The target is a galectin from the sturgeon genus Acipenser, or possibly one domain of that protein.

Target sequence: MANDMHVSRLKFEIAEIKPGQVITIDGIPIKETKHISFNLGKSEGYALHFDIRFNYSDVKTVIMNSKVDGNFGDEVKSKDFPYEYGQLTKIAIHYYKDRFQIHVPDGYVYDFPNRCPDWKLSFLEVIGGFKIISFSIQ

The site comprises two stretches of β-strand, Ser8 to Ile14 and Phe130 to Gln138, with neighbouring loop residues including Asp4 to Val7. An 84-residue minibinder pairs its first strand with the former stretch and lays its second helix along the latter.

Starting binder: EDYIFRLNKKLVEVEDEDEDEEYEELFDQLINIIKSFAKVAKKEGKKRQLILRVTLDNGTKLTYKIRVTKDTKVAVAVVEDEDD

A model of the two together, with the target as the first chain:
């Protein structure tokens, strides 16, 4: 395994991602990754930080948050964890003015409030052991 | 339908890594990502631009500018970042 060539971070920058659009990312969690983060935001802030934690002290959990002026806000957690190493994983982030609706495997849907409704979003960033296969915005 | 695009490898290959299977796998991954982005843009009939910033486990950073035109052509340009 040629670890030097694995992607640790992939950032998709677009002039504007608009409310009503759906961001779709398909990929495969790489064995032994501790986490995979999906960050949707502008400049240095995240309107959505969506973190799939495979192993934080042997606990699997999903957290969602915002990051404004360098500070994370109040966490939202979910116990729904339909992710497995090596399995194709399809994530669809539905972006609305008032919330994000994240469709994940096995029919689960996470909800997270949009705490930054006036932001013009310009990127999706994916960090961690996720071998991305496809990316689209529709 | 296949898109016509160019991927400039010179910043990545450092001229003497043409036979490196590991770079080929990375480029295949990036090409597939670009194709998936362009497919939706073509279906919508819209001009689209994307900057794709890649960081590898060894700290290497690669940047690509992708343009999908209204006539469904895809252009890819490598943006240098070797001083980073």
């Amino acid at each position: 395994m040629a670890n030097d060539m694995h992607v640790s971070r992939l950032k998709f920058e677009i002039a504007e991602i608009k409310p009503g659009q759906v961001i779709t990312i398909d990929g495969i969690p790489i064995k032994e990754t501790k986490h995979i983060s999906f960050n949707l935001g502008k400049s240095e802030g995240y309107a959505l930080h969506f973190d799939i934690r495979f192993n934080y002290s042997d606990v699997k959990t999903v957290i969602m948050n915002s990051k404004v002026d360098g500070n994370f806000g109040d966490e939202v957690k979910s116990k729904d964890f339909p992710y497995e190493y090596g399995q194709l994983t399809k994530i669809a982030i539905h972006y609305y003015k008032d919330r994000f609706q994240i469709h994940v495997p096995d029919g689960y849907v996470y909800d997270f409030p949009n705490r930054c409704p006036d932001w013009k979003l310009s990127f999706l960033e994916v960090i961690g052991g996720f071998k991305i296969i496809s990316f689209s915005i529709q | 339908e296949d898109y016509i695009f160019r991927l400039n490898k010179k910043l990545v290959e450092v001229e003497d890594e043409d036979e490196d299977e590991e770079y080929e796998e990375l480029f295949d991954q990036l090409i597939n990502i670009i194709k998936s982005f362009a497919k939706v843009a073509k279906k919508e009939g819209k001009k689209r631009q994307l900057i794709l910033r890649v960081t590898l486990d060894n700290g290497t950073k690669l940047t690509y500018k992708i343009r999908v035109t209204k006539d469904t052509k895809v252009a890819v340009a490598v943006v240098e970042d070797e001083d980073d």

All structures and binding effects here are computed, and only experiments could confirm them. Every mutation is in the binder, and each round is compared with the parent sequence, the best design so far.

What does p.Thr55Glu/p.Asp57Ser do? Computed binding stays about the same, so the parent sequence is kept. On the first strand, Glu55 retains the backbone hydrogen bonds to target Ser8 and Arg9 and adds a salt bridge to Arg9. In the following loop, Ser57 adds a hydrogen bond to the backbone of target His6, but binder Asn58 loses touch with target Asp4.

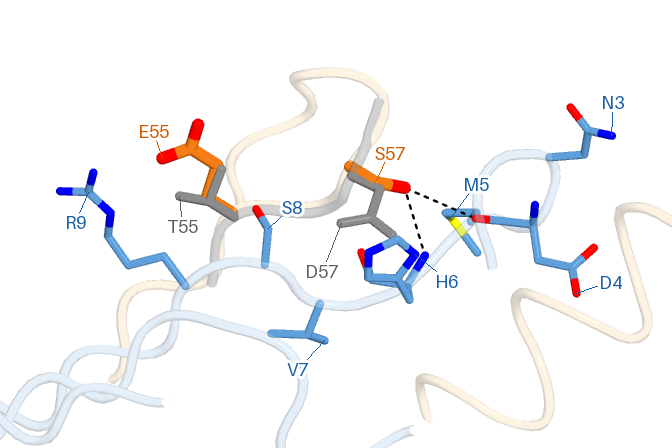
The p.Thr55Glu/p.Asp57Ser sites beside target Asn3 to Arg9, with old side chains gray, new ones orange and target residues blue. Each close-up shows one of several predicted models, with close polar atoms joined by dashes; a bond that most other predictions lack is treated as absent in the text.

How does p.Leu26Met/p.Ser36Tyr/p.Ile51Glu fare? Predicted binding is far weaker. On the helix, Met26 packs against target Val7, and Tyr36 reaches target Phe135 to Ile137, whereas serine lay against Ser134. Binder Phe37 and Val40 lose contacts nearby, suggesting that the large ring displaces the helix. Glu51 also brings negative charge against target Glu13, so the blame may be shared.

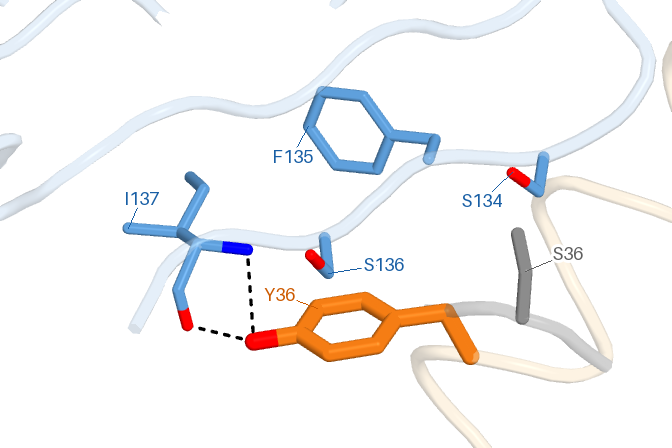
The p.Ser36Tyr site beside target Ser134 to Ile137.

What follows from p.Asp28Glu/p.Ala75Val? The predicted effect is positive, and this becomes the parent sequence. Glu28, longer than aspartate, just reaches target Lys131, while binder Glu25 gains contacts with target His6 and Lys131. Acidic helix residues plausibly suit that lysine. Val75, on the third strand, makes no steady target contact, but its contribution cannot be separated.

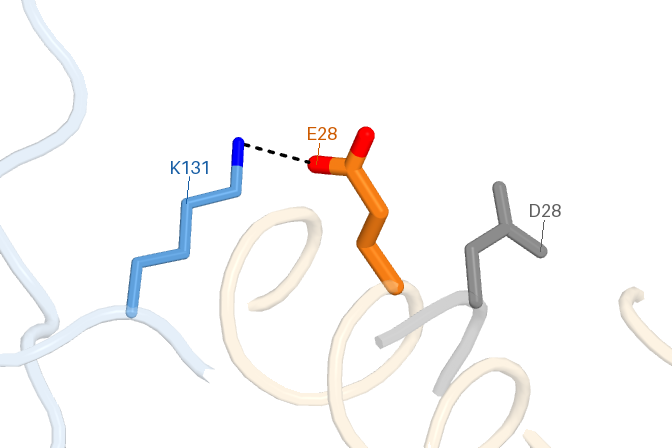
The p.Asp28Glu site beside target Lys131.

What about p.Ser36Thr/p.Thr55Glu? It is inferior by the score. Thr36 keeps serine's contacts with target Ser134 and Phe135, and Glu55 again pairs with target Arg9, but binder Asn32 loses its hydrogen bond to target Ile132. Since Glu55 was tolerated earlier, the branched threonine may fit poorly in this part of the helix.

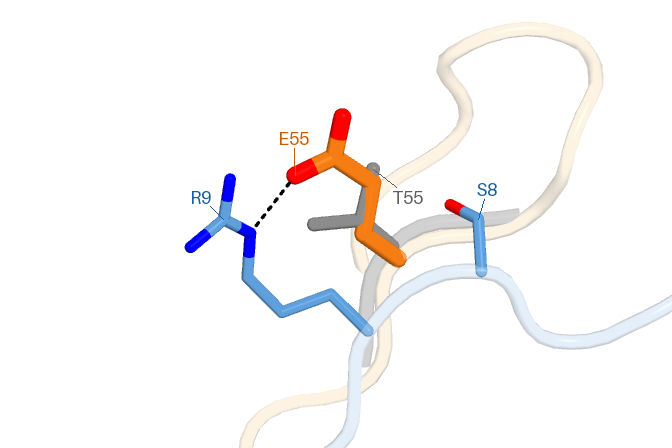
The p.Thr55Glu site beside target Ser8 and Arg9.

Does p.Glu44Thr/p.Leu56Ile make a difference? It is predicted to be tolerated, and the parent sequence stays. Thr44 gives up only marginal contacts at the helix end. On the strand, Ile56 still packs on target Met5 but no longer on Val7, suggesting some latitude in hydrophobic shape.

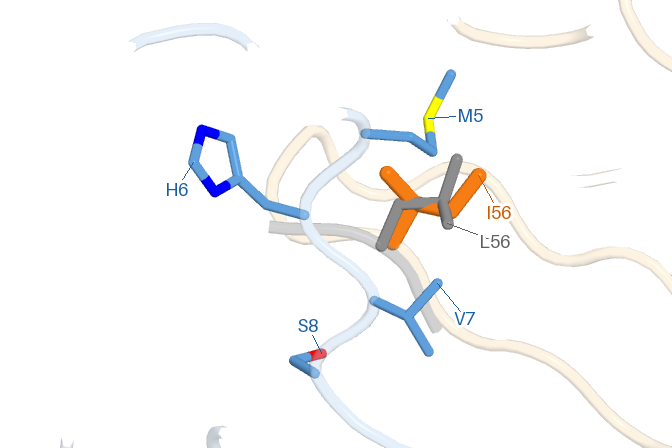
The p.Leu56Ile site beside target Met5 to Ser8.

What happens with p.Arg48Asn/p.Asp57Trp? Computed binding goes down. Asn48 drops the strand's faint contact with target Ile137. Trp57 keeps the backbone bond to target His6 and adds packing on Met5, while binder Glu25 loses its contacts. Those also vanished in the previous round without penalty, so the contacts leave the decline unexplained.

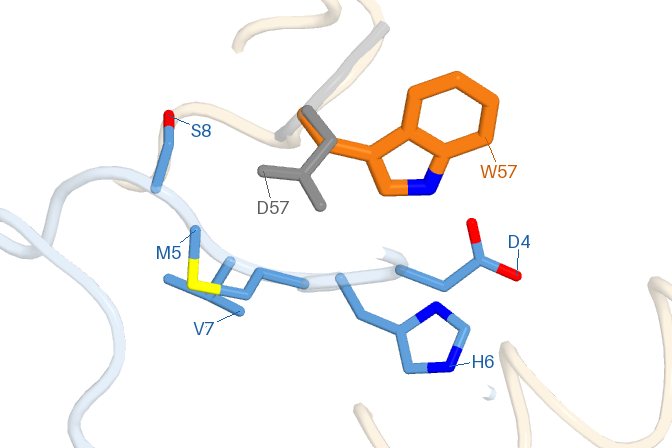
The p.Asp57Trp site beside target Asp4 to Ser8.

Where does p.Gln29Thr/p.Leu56Met lead? Predicted binding is essentially unchanged, and neither mutation is kept. On the helix, the shorter Thr29 loses glutamine's packing on target Lys131 and its hydrogen bond to the Ile132 backbone. Flexible Met56 adds contacts with target His6 and Ser8, which may compensate.

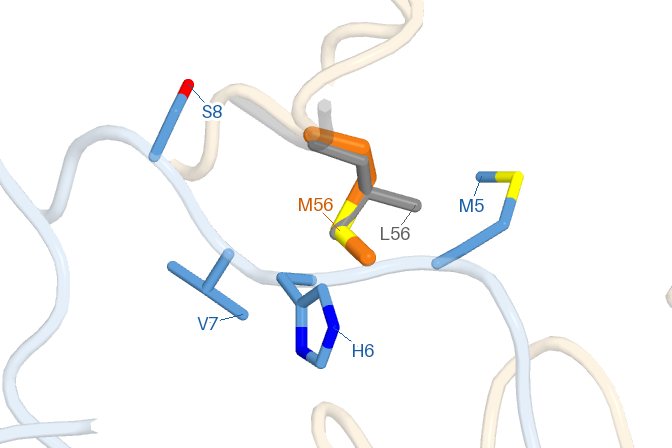
The p.Leu56Met site beside target Met5 to Ser8.

What comes of p.Lys10His/p.Glu15Tyr/p.Asp57Ser? It is superior by the score and becomes the parent sequence. His10, in the first helix, stays clear of the target. Loop residue 15, previously without steady contact, now packs on target Met5 and hydrogen-bonds to its backbone. Ser57 bonds to the target backbone from Asp4 to His6, and binder Asn58 pairs with Asp4. A small, neutral hydroxyl may suit this acidic spot better than aspartate, although Ser57 brought no net gain in the first round, so the combination gets the credit.

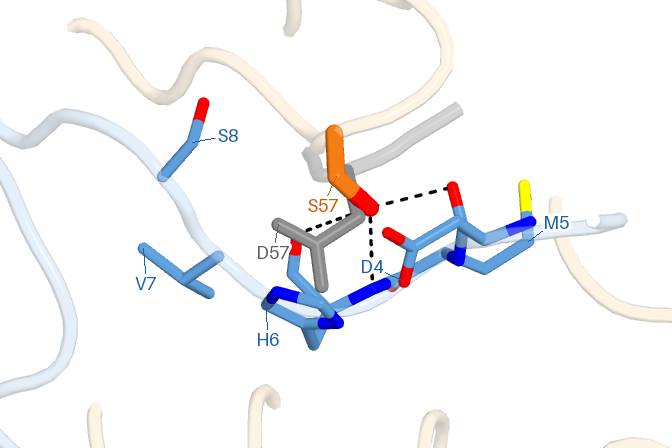
The p.Asp57Ser site beside target Asp4 to Ser8.

How does p.Glu22Arg/p.Leu52Ile/p.Leu56Tyr compare? It is predicted to be damaging. Arg22 on the helix and Ile52 on the strand keep their packing on target Met5 and Phe12, respectively. Tyr56 adds target His6, but binder Tyr15, Leu26 and Asn32 each lose a contact. The ring may crowd its neighbours, though no mutation is isolated.

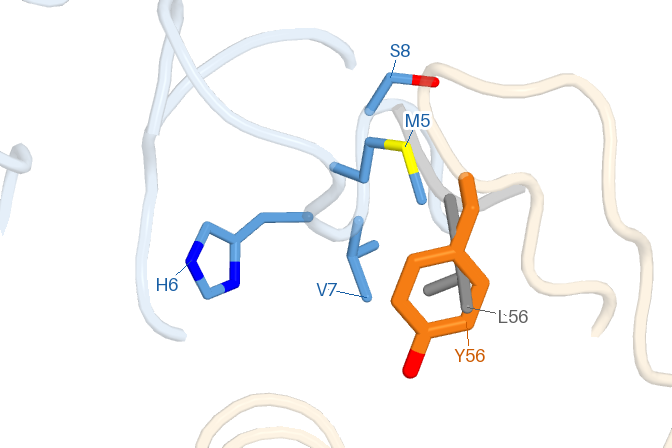
The p.Leu56Tyr site beside target Met5 to Ser8.

What is the effect of p.Gln29Asp/p.Ile33Tyr? Computed binding goes down sharply. Asp29 loses the hydrogen bond to target Ile132, and Tyr33, in mid-helix, leaves target Phe12 for Val7 and Leu10. Binder Glu28 also loses the salt bridge it now makes with target Lys131, although Glu25 gains one. Because Thr29 was tolerated without its hydrogen bond, the likelier problem is added charge or bulk beside a hydrophobic patch.

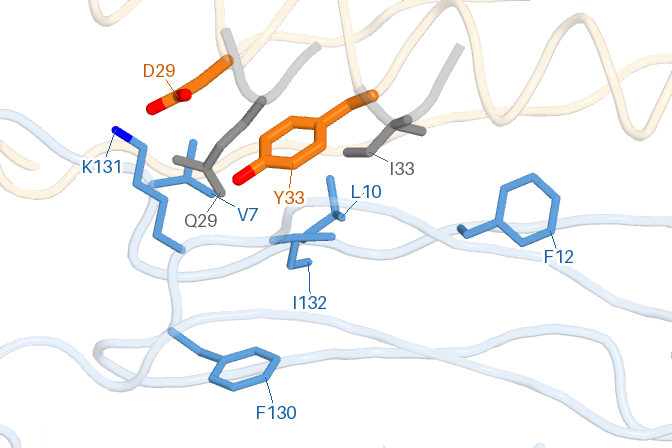
The p.Gln29Asp/p.Ile33Tyr sites with target Val7, Leu10, Phe12, Lys131 and Ile132.

What should we expect from p.Arg53His/p.Leu56Phe? Predicted binding is weaker. On the strand, His53 replaces arginine's salt bridge to target Glu13 with a hydrogen bond. Phe56 adds target His6, while binder Tyr15 and Ser57 lose bonds to the target Met5 backbone. Either the lost charge pair or the ring could be responsible.

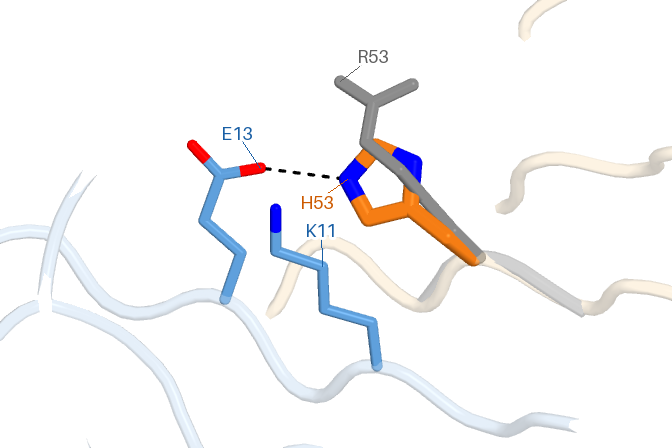
The p.Arg53His site beside target Lys11 and Glu13.

Does p.Glu44Gln/p.Thr55Glu shift anything? The predicted effect is neutral, leaving the parent sequence in place. Gln44, like glutamate, only grazes target Ile137 and Gln138. Glu55 once more forms a salt bridge with target Arg9 without net benefit, perhaps because water competes for both charges.

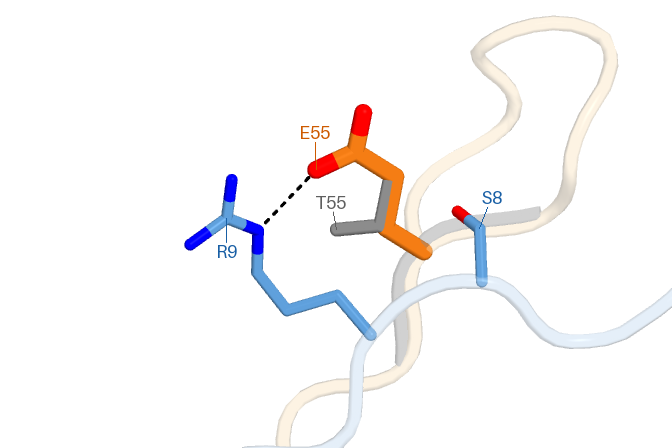
The p.Thr55Glu site beside target Ser8 and Arg9.

And p.Glu19Asp/p.Gln29Met? The pair is level by the score and is not adopted. Loop residue 19 remains at the fringe of target Met5. Met29 gives up the hydrogen bond to target Ile132 but packs on Val7, Leu10, Lys131 and Ile132, apparently an even trade.

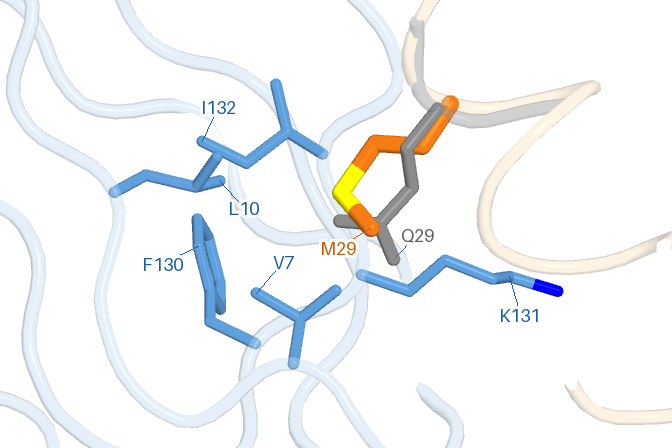
The p.Gln29Met site with target Val7, Leu10, Lys131 and Ile132.

What do we get from p.Glu19Asp/p.Gly45Lys/p.Arg53Lys? Computed binding holds steady, and the parent sequence stands. Asp19 remains peripheral, and Lys45, in a loop, makes no steady target contact. Lys53 preserves both the backbone pairing with target Lys11 and the salt bridge to Glu13, suggesting that either long, positive side chain serves.

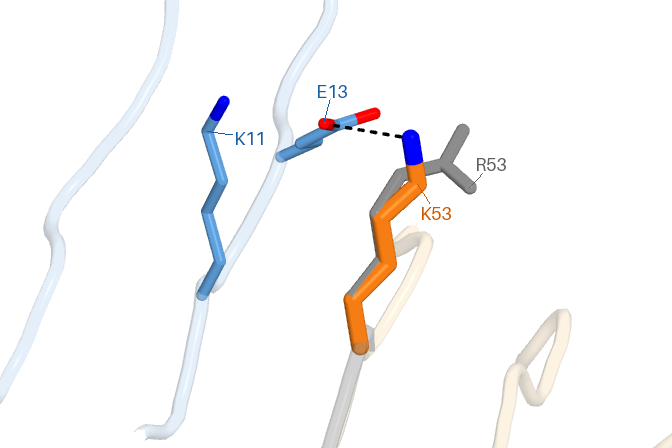
The p.Arg53Lys site beside target Lys11 and Glu13.

How does p.Tyr15Phe/p.Glu44Gln turn out? It is predicted to be tolerated, without displacing the parent sequence. Gln44 is again marginal. Phe15 still packs on target Met5 but lacks the hydroxyl that bonded to its backbone, so that bond appears dispensable.

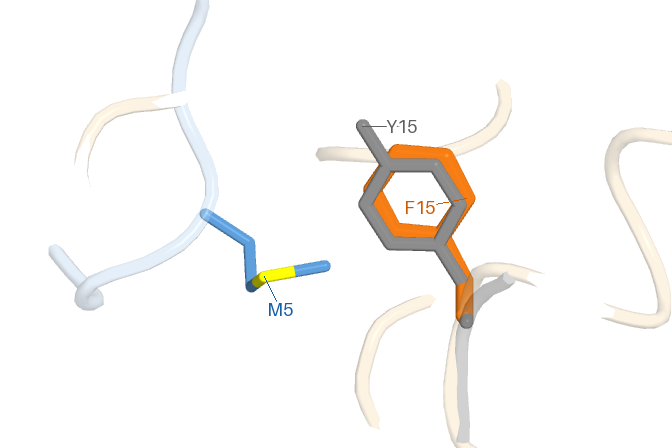
The p.Tyr15Phe site beside target Met5.

What does p.Ile33Leu/p.Thr55Tyr/p.Leu56Ser bring? The predicted effect is negative. Leu33 extends its packing to target Ser134 and Phe135, and Tyr55 lies against target Arg9. However, Ser56 loses target Val7, as does binder Leu26, and binder Glu28 loses its salt bridge. Ile56 also missed Val7 and was tolerated, so serine's small size and polarity may matter more, though any of the three could contribute.

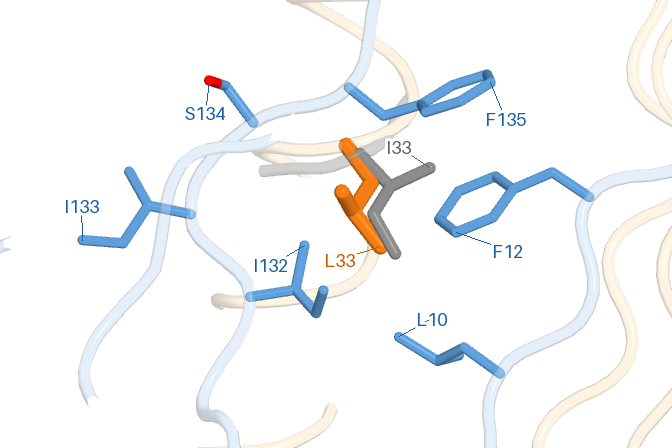
The p.Ile33Leu site with target Phe12, Ile132, Ser134 and Phe135.

The best design is therefore the one from round eight, carrying p.Lys10His/p.Glu15Tyr/p.Asp28Glu/p.Asp57Ser/p.Ala75Val. Its predicted binding is far stronger than the starting binder's, and its interface is modelled with confidence.

Final binder: EDYIFRLNKHLVEVYDEDEDEEYEELFEQLINIIKSFAKVAKKEGKKRQLILRVTLSNGTKLTYKIRVTKDTKVVVAVVEDEDD

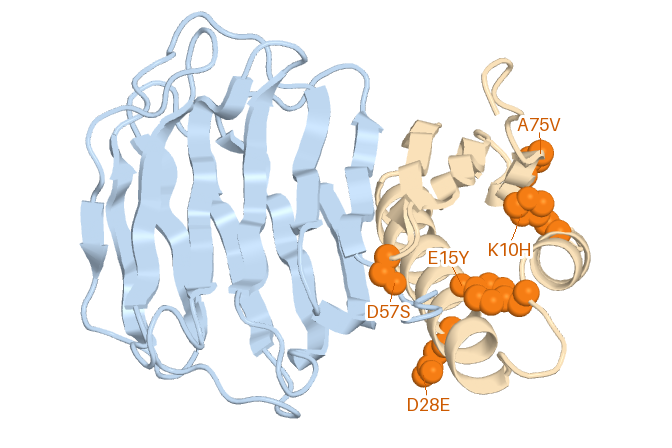
The final complex, with the target pale blue, the binder pale orange and side chains that differ from the start as orange spheres.

So what does this target want? The predictions favor a binder strand paired through residues 51, 53 and 55 with target Ser8 to Glu13, with arginine or lysine at 53 facing Glu13. Hydrophobic binder residues Ile33, Phe37, Leu50, Leu52 and Val54 cover target Val7, Leu10, Phe12, Ile14, Ile132 and Phe135. Around the target's Asp4 to Val7 loop, the favored combination is an aromatic ring at binder position 15, leucine or a similar non-aromatic hydrophobe at 56, and serine at 57. On the helix, it is glutamate at 28 near target Lys131, a neutral residue at 29 and a small serine at 36.

The predictions argue against rings at binder positions 33, 36, 56 and 57, and against aspartate at 29, histidine at 53 and serine at 56, although each was tested only alongside other mutations. Extra contacts, such as a salt bridge to target Arg9, do not by themselves ensure stronger predicted binding.